Designing a nanobody against a HicA family toxin

The site on this target, an addiction module toxin of the HicA family, is largely polar. It combines a helix bearing basic and amide side chains, a stretch of strand with some hydrophobic surface, and an acidic loop. A binder has to replace the water around these groups with suitable partners while accommodating charges of both signs.

Target sequence: MPVSGKEFCRVLSQNGWYLARVSGSHHIYKHEDLNKIATIPIHGSRDLRYGTYKKLLKDTGLTEDDF

Starting nanobody (VHH) sequence: QVQLQESGGGLVQAGGSLTLSCAVSGLTSDIAATGWFRQAPGKEREFVAAITASRGSTYYTDSVKGRFTISRDNAKNTVFLQMNSLKPEDTAVYYCAAKLWGVGGRLREPEAYNYWGQGTQVTVSS

Predicted structure:
């Protein structure tokens, strides 16, 4: 079930990711240990599109249970 | 508002152990991580350890790895720092700090932390 970009960022931050920069509506997160970047589109409280949500789960290693 | 209160500091002989506690209260739902920092006289505040709010991943500065363990008890909103094999070089004021989600900066950077405790003194005698 998709969540908002804000909620995704909150959960990322609680799992070893930090906000590295903001570019327009895109918040760029990096991982503390791993050499990985995740780009989260933020559009108010609007839920992420399904495809974006699934790609972000795959790229970050988060699962539905983290939400 | 988040409030942090350290306890458990004191005087201990080299080779000994201490457990520090950090009681966390207030609006804790926005906390991304809780960390321990220390400051010796005449030195800058340095990162010691941190634990993330969700899965509890732990991070340590190299000089304490294998000797210090950070942990938490979610039921009591308390974060602990178990310090074993203490050395005189560990002598410092130890601070607990909370980092909120959505704030820039890495866990080891004191500037990334939004709320700080008042500190507890740890003195390791030779």
């Amino acid at each position: 079930m998709p969540v908002s970009g804000k909620e995704f960022c909150r959960v990322l931050s609680q799992n070893g990711w930090y906000l590295a920069r903001v570019s327009g509506s895109h918040h760029i997160y990096k991982h503390e240990d791993l050499n990985k970047i995740a780009t989260i589109p933020i559009h108010g409280s609007r839920d992420l599109r399904y495809g974006t949500y699934k790609k972000l789960l795959k790229d970050t290693g988060l699962t539905e249970d983290d939400f | 508002q988040v409030q942090l209160q350290e306890s458990g500091g004191g005087l201990v002989q080299a080779g000994g152990s201490l457990t520090l506690s950090c009681a966390v209260s207030g609006l804790t739902s926005d906390i991304a991580a809780t960390g321990w920092f220390r400051q010796a006289p005449g030195k800058e505040r340095e990162f010691v350890a941190a634990i993330t709010a969700s899965r509890g991943s732990t991070y340590y500065t190299d000089s304490v790895k294998g000797r210090f363990t950070i942990s938490r008890d979610n039921a009591k909103n308390t974060v602990f720092l178990q310090m074993n094999s203490l050395k005189p070089e560990d002598t410092a004021v130890y601070y607990c700090a909370a980092k909120l989600w959505g704030v820039g900066g890495r866990l080891r950077e004191p500037e990334a932390y939004n709320y700080w405790g008042q500190g507890t003194q740890v003195t390791v005698s030779s």

All structures and effects described here come from computation, and none has been measured in an experiment. Residues are numbered sequentially along each chain, without an antibody numbering scheme.

In the starting model, CDR1 and CDR2 gather around target Ser13, Gln14 and Asn15, and binder Arg55 forms a salt bridge with target Asp66. CDR3 reaches from the helix to the target's acidic loop at Glu32 and Asp33. Each variant is built on and compared with the parent, meaning the best design so far.

1. Tyr59Ile and Arg106Lys alter the binder where it meets the acidic loop. Tyr59 in CDR2 rests against target Glu32 and Asp33, while Arg106 in CDR3 lies on target Tyr18 and holds Glu32 through a salt bridge and a hydrogen bond to its backbone. The pair is predicted to destabilize the complex greatly and is dropped. No reliable binding arrangement emerges. Lysine keeps the charge but lacks arginine's flat, hydrogen-bonding guanidinium group, and isoleucine has no ring, so either could be responsible.

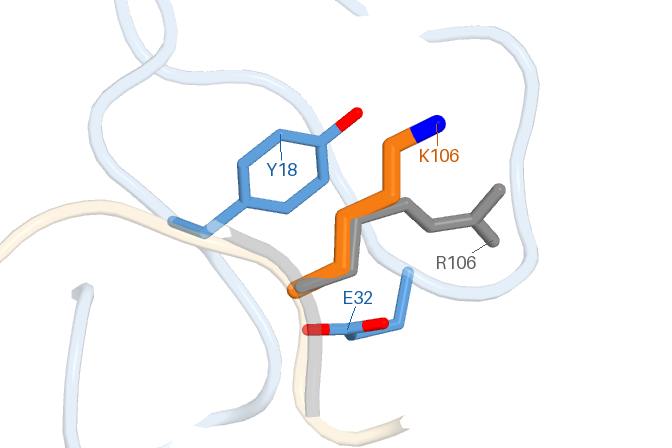
Arg106Lys overlaid on the parent's pose, with the old side chain in gray, the new one in orange, and target Tyr18 and Glu32 in blue. These views use one predicted model apiece and draw its polar contacts as dashes; a bond that most other predictions lack is treated as absent in the text.

2. Ala33Gly removes a methyl group from a CDR1 residue with no steady contact with the target. The substitution is predicted to stabilize the complex, and this variant becomes the parent. Gly33 makes no steady contact either, but the backbone of binder Ser29 now hydrogen bonds to target Gln14, and binder Arg108 gains a salt bridge with target Asp33. The effect appears indirect, with glycine perhaps letting the loops settle differently.

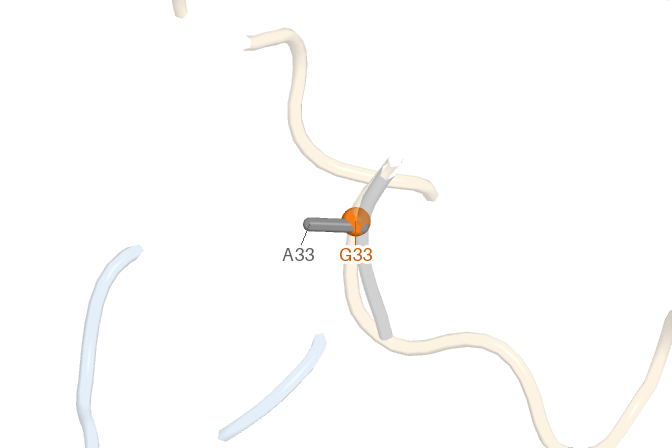
Ala33Gly, with no target residue near enough to be drawn.

3. Ser54Arg and Tyr59Leu both fall in CDR2. Ser54 sits against target Gln14, shares a backbone-to-backbone hydrogen bond with it and also bonds to target Asn15, while Tyr59 covers the acidic loop. A large destabilization is predicted, so the parent stays. The nanobody can no longer be placed with confidence. Arginine may crowd the end of the helix, or leucine may be a poor replacement for the ring.

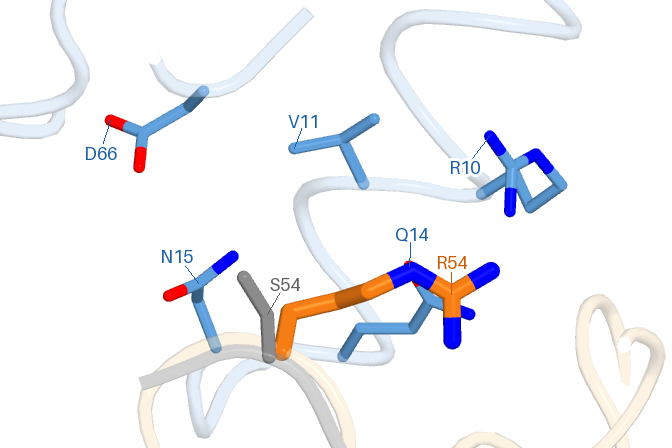
Ser54Arg overlaid on the parent's pose, near target Arg10, Val11, Gln14, Asn15 and Asp66.

4. Trp101Tyr shrinks the CDR3 aromatic side chain that lies against target Cys9 and Arg10. This is predicted to destabilize the complex severely and is not kept. The model gives no dependable contacts for Tyr101. The broad indole probably covers the helix surface in a way that a single ring cannot.

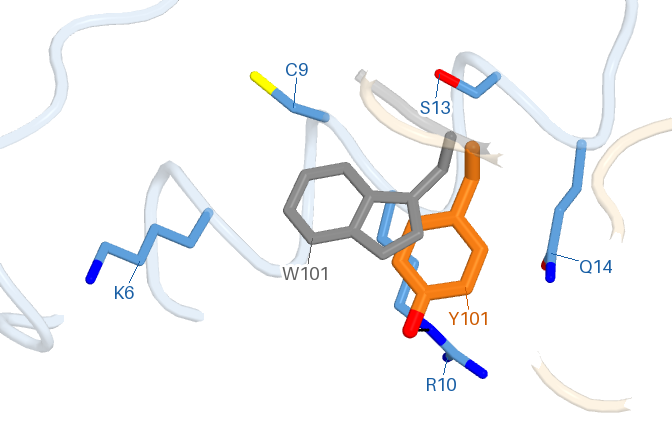
Trp101Tyr beside target Lys6, Cys9, Arg10, Ser13 and Gln14.

5. Tyr59Met replaces the ring on the acidic loop, and Gly105Arg adds a long side chain where CDR3 grazes target Tyr18 and Leu19. Together they are predicted to destabilize the complex strongly, and both are discarded. With the binding geometry uncertain, the cause remains open. There may be too little room for arginine beside the strand, and flexible methionine may not reproduce tyrosine's packing.

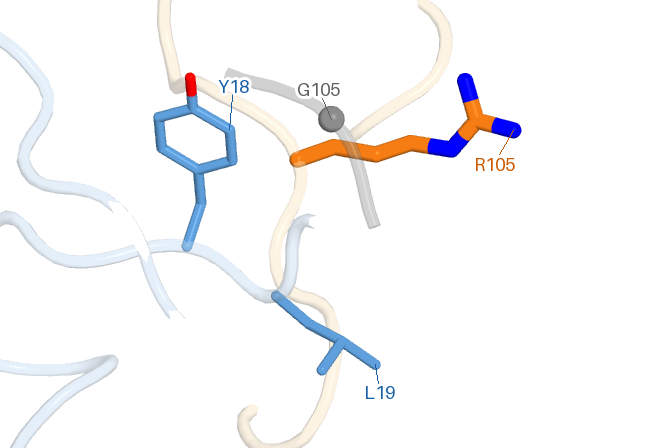
Gly105Arg superimposed on the parent's pose, next to target Tyr18 and Leu19.

6. Ser29Val places a branched, nonpolar side chain on the CDR1 residue whose backbone bonds to target Gln14. The complex is predicted to be much less stable, and serine stays. No trustworthy docked structure results. Because the original contact uses the backbone, valine may act by changing the loop's preferred shape or its solvation.

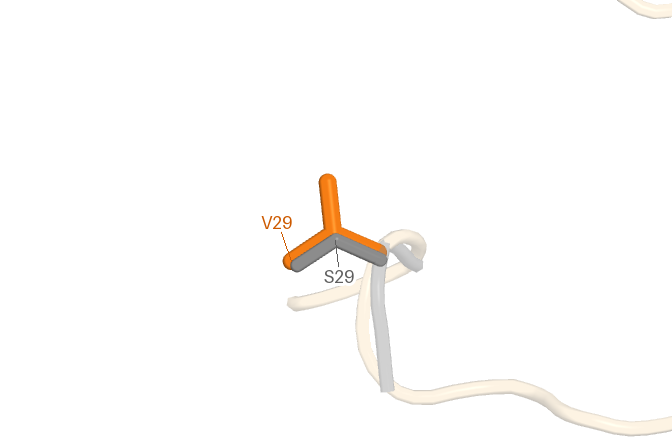
Ser29Val overlaid on the parent's pose, with no target residue within drawing range.

7. Leu107Phe and Arg108Tyr make neighboring CDR3 residues aromatic. Leu107 touches target Glu32 and bonds to it through its own backbone, and Arg108 forms salt bridges with target Glu32 and Asp33. The variant is predicted to destabilize the complex and is set aside. Phe107 preserves leucine's contacts, whereas Tyr108 only brushes Glu32. Lost charge pairing is the likeliest explanation, although the two substitutions are not separated.

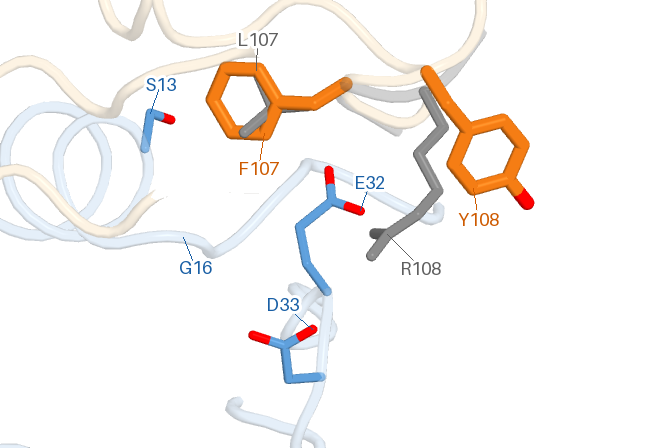
Leu107Phe and Arg108Tyr with target Ser13, Gly16, Glu32 and Asp33.

8. Ala32Leu enlarges a CDR1 side chain that nestles against target Ser13. It is predicted to destabilize the complex sharply, so alanine remains. The variant has no well-defined position on the target. A plausible reading is that the space against the helix fits a methyl group and little more.

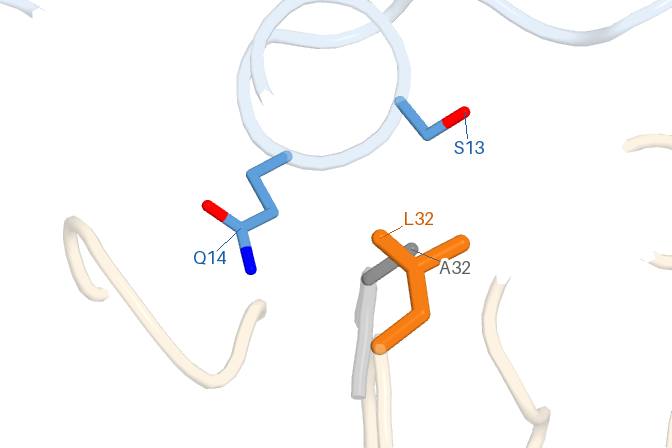
Ala32Leu facing target Ser13 and Gln14.

9. Ser29Asp and Ser54Leu replace two binder serines whose backbones bond to target Gln14. Ser54 also leans on that residue and hydrogen bonds to target Asn15. The combination is predicted to stabilize the complex, and both substitutions pass into the parent. The Asp29 backbone now bonds to target Arg10 as well as Gln14. Leu54 gives up the bond to Asn15, keeps its backbone bond, and lies across target Gln14, Asn15 and Asp66, while binder Ala53 gains a backbone-to-backbone bond with Gln14. Aspartate may suit the nearby positive charge and leucine may bury more surface, but neither can be credited alone.

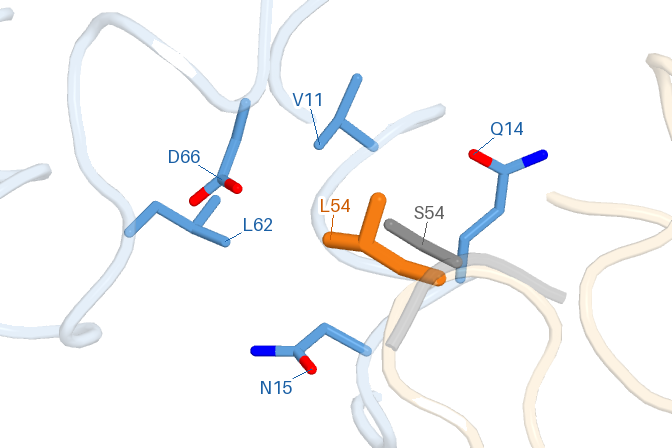
Ser54Leu among target Val11, Gln14, Asn15, Leu62 and Asp66.

10. Ala32Gly removes the methyl group resting on target Ser13, and Thr52Val exchanges a hydroxyl for a methyl where CDR2 lightly touches target Gln14 and Gly16. The prediction is a heavily destabilized complex, and the parent is unchanged. New contacts cannot be assigned reliably. Lost packing at position 32, lost polarity at position 52, or both could account for this.

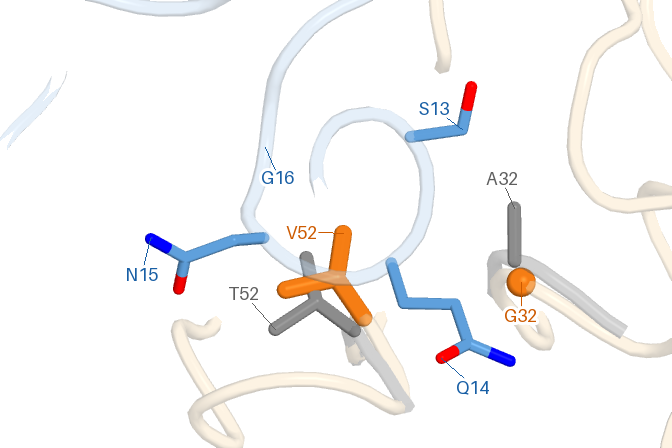
Ala32Gly and Thr52Val laid over the parent's pose, with target Ser13, Gln14, Asn15 and Gly16.

11. Tyr59Lys puts a positive charge in place of the ring lying on target Glu32 and Asp33. The substitution is predicted to destabilize the complex greatly and is rejected. Lys59 does form a salt bridge with Asp33 and still touches Glu32. However, binder Arg106 loses its salt bridge with Glu32 while gaining a hydrogen bond to target Tyr18, and binder Ala53 loses its backbone bond with target Gln14. An added charge pair apparently cannot make up for the missing tyrosine and the rearrangement around it.

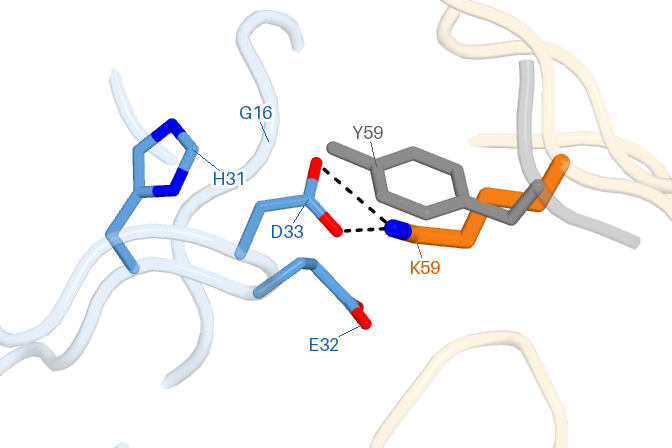
Tyr59Lys beside target Gly16, His31, Glu32 and Asp33.

12. Val103Ala and Arg106Ser shorten two CDR3 side chains. Val103 just reaches target Leu19, whereas Arg106 spans target Tyr18 and Glu32. This pair is predicted to destabilize the complex severely and goes no further. The model settles on no convincing arrangement. Serine cannot supply arginine's reach or charge, which makes position 106 the stronger suspect, though Val103Ala may contribute.

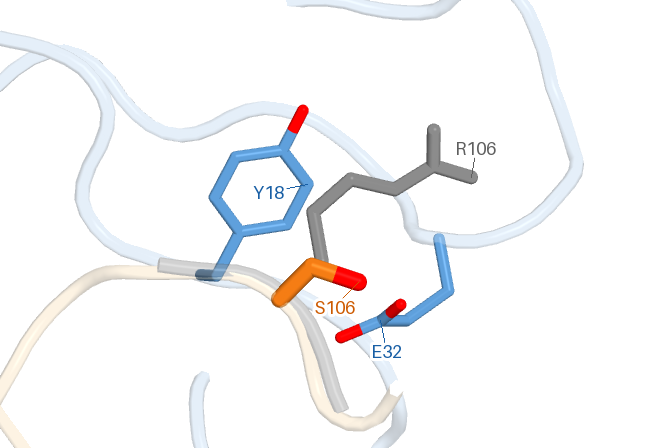
Arg106Ser superimposed on the parent's pose, with target Tyr18 and Glu32.

13. Tyr59Phe removes only the hydroxyl from the binder ring on target Glu32 and Asp33. A large loss of complex stability is predicted, and tyrosine is retained. Phe59 touches the same residues, but backbone hydrogen bonds disappear between binder Ala53 and target Gln14 and between binder Gly102 and target Ser13. The hydroxyl may suit the polar surroundings of the acidic loop. It has no evident hydrogen bond to the target in the parent, so the local contacts do not explain the size of the effect.

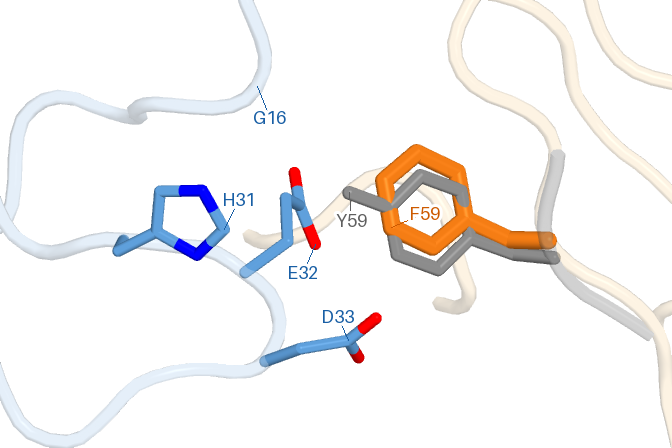
Tyr59Phe with target Gly16, His31, Glu32 and Asp33.

14. Val103Thr introduces a hydroxyl, with little change of shape, where CDR3 skims target Leu19. It is predicted to destabilize the complex, and valine stays. Thr103 makes the same marginal contact, while binder Ala53 loses its backbone bond with target Gln14. A nonpolar group may be preferable near leucine, but the link to the change in CDR2 is unclear.

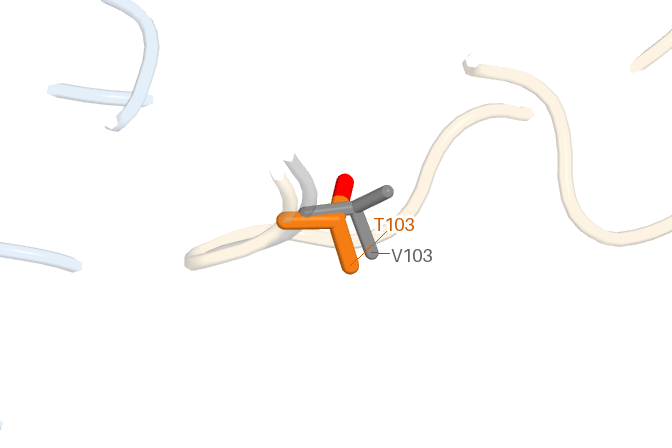
Val103Thr, with no target residue close enough to appear.

15. Leu107Ile moves the branch point of the CDR3 residue that touches target Glu32 and bonds to it through the binder backbone. The complex is predicted to be destabilized, so leucine is kept. Ile107 retains both interactions, and binder Arg55 gains a hydrogen bond to target Asn15. Elsewhere, binder Ala53 and Gly102 lose their backbone bonds to the helix, and binder Leu54 parts from target Asp66. Branching nearer the backbone may shift how the whole nanobody sits.

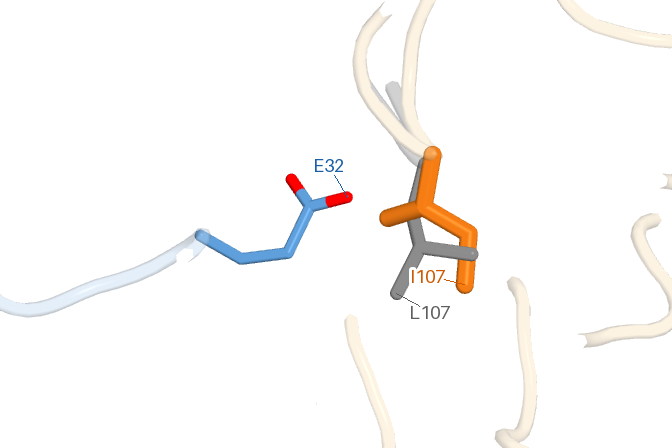
Leu107Ile next to target Glu32.

16. Gly104Glu adds an acidic side chain at a CDR3 position in faint contact with target Leu19. This substitution is predicted to stabilize the complex and is carried forward in the new parent. Glu104 lies against Leu19, and binder Gly105 gains a backbone-to-backbone hydrogen bond with the same residue, although binder Gly102 loses its bond to target Ser13. No salt bridge appears, so the benefit probably comes from packing and from drawing the loop up to the strand.

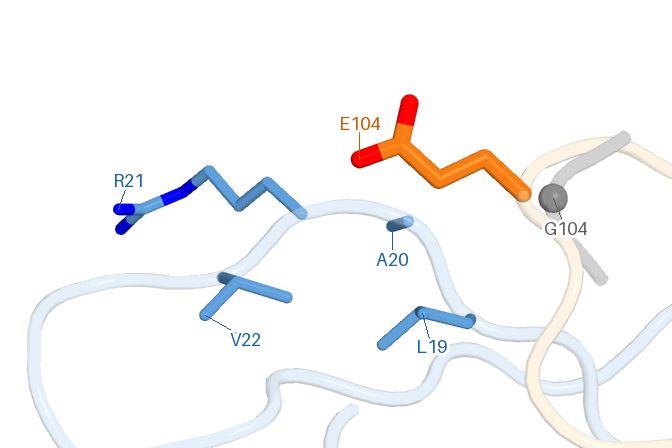
Gly104Glu alongside target Leu19, Ala20, Arg21 and Val22.

17. Ala32Gly, which takes away the methyl on target Ser13, is paired here with Pro110Glu at a CDR3 position with no lasting target contact. The two are predicted to destabilize the complex strongly, and neither is adopted. Gly32 only grazes target Ser13 and Gln14, Glu110 finds no steady partner, and binder Trp101 loses contact with target Lys6. Both substitutions add backbone freedom and could loosen the loops. Variant 10 also contains Gly32, which casts suspicion on it without isolating its effect.

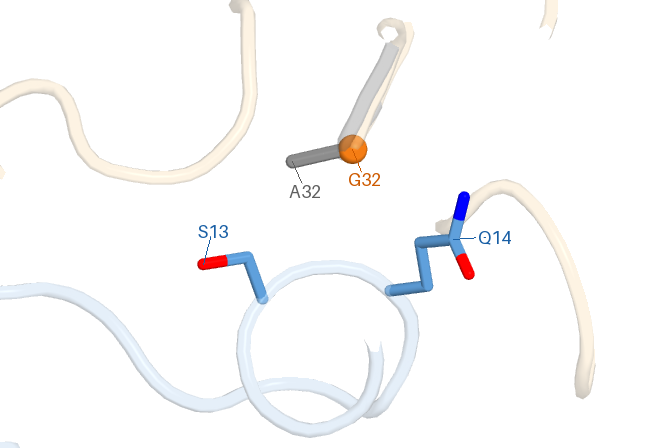
Ala32Gly opposite target Ser13 and Gln14.

18. Thr52Val now appears alone, at the CDR2 position that lightly touches target Gln14 and Gly16. It is predicted to destabilize the complex, leaving the parent as it is. Val52 fits more closely against target Gln14, Asn15 and Gly16, and binder Tyr59 gains a hydrogen bond to target Asp33. These added contacts do not explain the outcome. Threonine's hydroxyl may support the loop or better suit its polar neighbors.

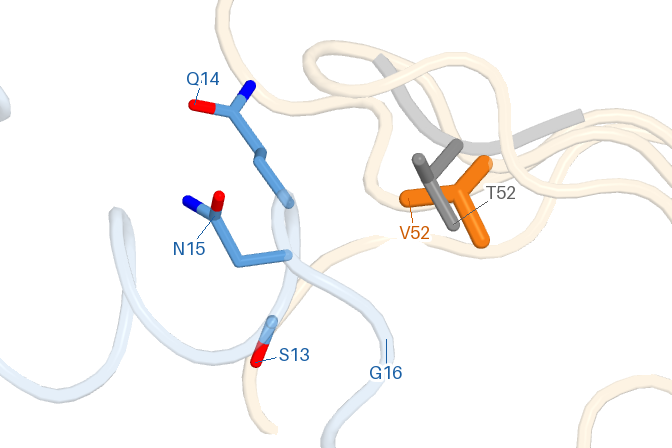
Thr52Val near target Ser13, Gln14, Asn15 and Gly16.

19. Asp29Glu lengthens the acidic CDR1 residue whose backbone bonds to target Arg10 and Gln14. The predicted stability of the complex is essentially unchanged, and the parent keeps aspartate. Glu29 makes the same bonds, consistent with a backbone contact that tolerates either length of acidic side chain.

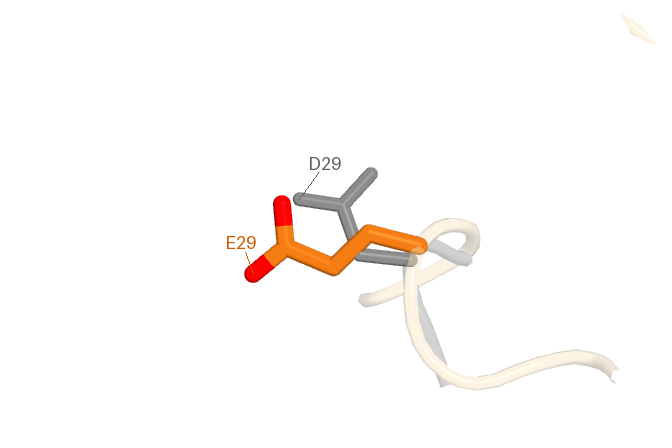
Asp29Glu, with no target residue near enough to be shown.

The best design overall is variant 16, which carries Ser29Asp, Ala33Gly, Ser54Leu and Gly104Glu. Its complex is predicted to be far more stable than that of the starting nanobody, with moderate confidence in the modelled interface.

Final sequence: QVQLQESGGGLVQAGGSLTLSCAVSGLTDDIAGTGWFRQAPGKEREFVAAITALRGSTYYTDSVKGRFTISRDNAKNTVFLQMNSLKPEDTAVYYCAAKLWGVEGRLREPEAYNYWGQGTQVTVSS

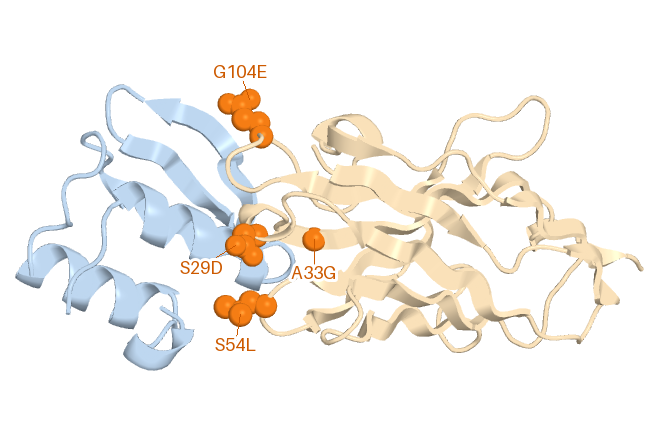
The whole final complex, with the target in pale blue, the binder in pale orange, and side chains that differ from the start as orange spheres.

Along the target helix, the predictions favor a binder that offers backbone hydrogen bonds to Gln14, here from binder positions 29, 31 and 54. Around these they favor a small alanine at 32, glycine at 33, threonine at 52 and the broad ring of tryptophan at 101, which covers target Lys6, Cys9 and Arg10. An acidic residue at 29 and leucine at 54 are supported as a pair. Binder Arg55 supplies a salt bridge to target Asp66, although no variant tests it.

At the target's acidic loop, the favored binder residues are tyrosine at 59, hydroxyl included, and leucine at 107. Arginines at 106 and 108 also appear preferable, on evidence from paired substitutions only. Beside target Leu19, the predictions favor valine over threonine at binder position 103 and a side chain able to pack at 104, as glutamate does, with Gly105 bonding to the strand backbone.

The predictions argue against replacing binder Tyr59 or Trp101 even with similar aromatics, adding bulk at 32, or putting valine at 29 or isoleucine at 107. They also caution against judging a substitution by a new salt bridge or closer packing alone, since either can accompany a less stable modelled complex.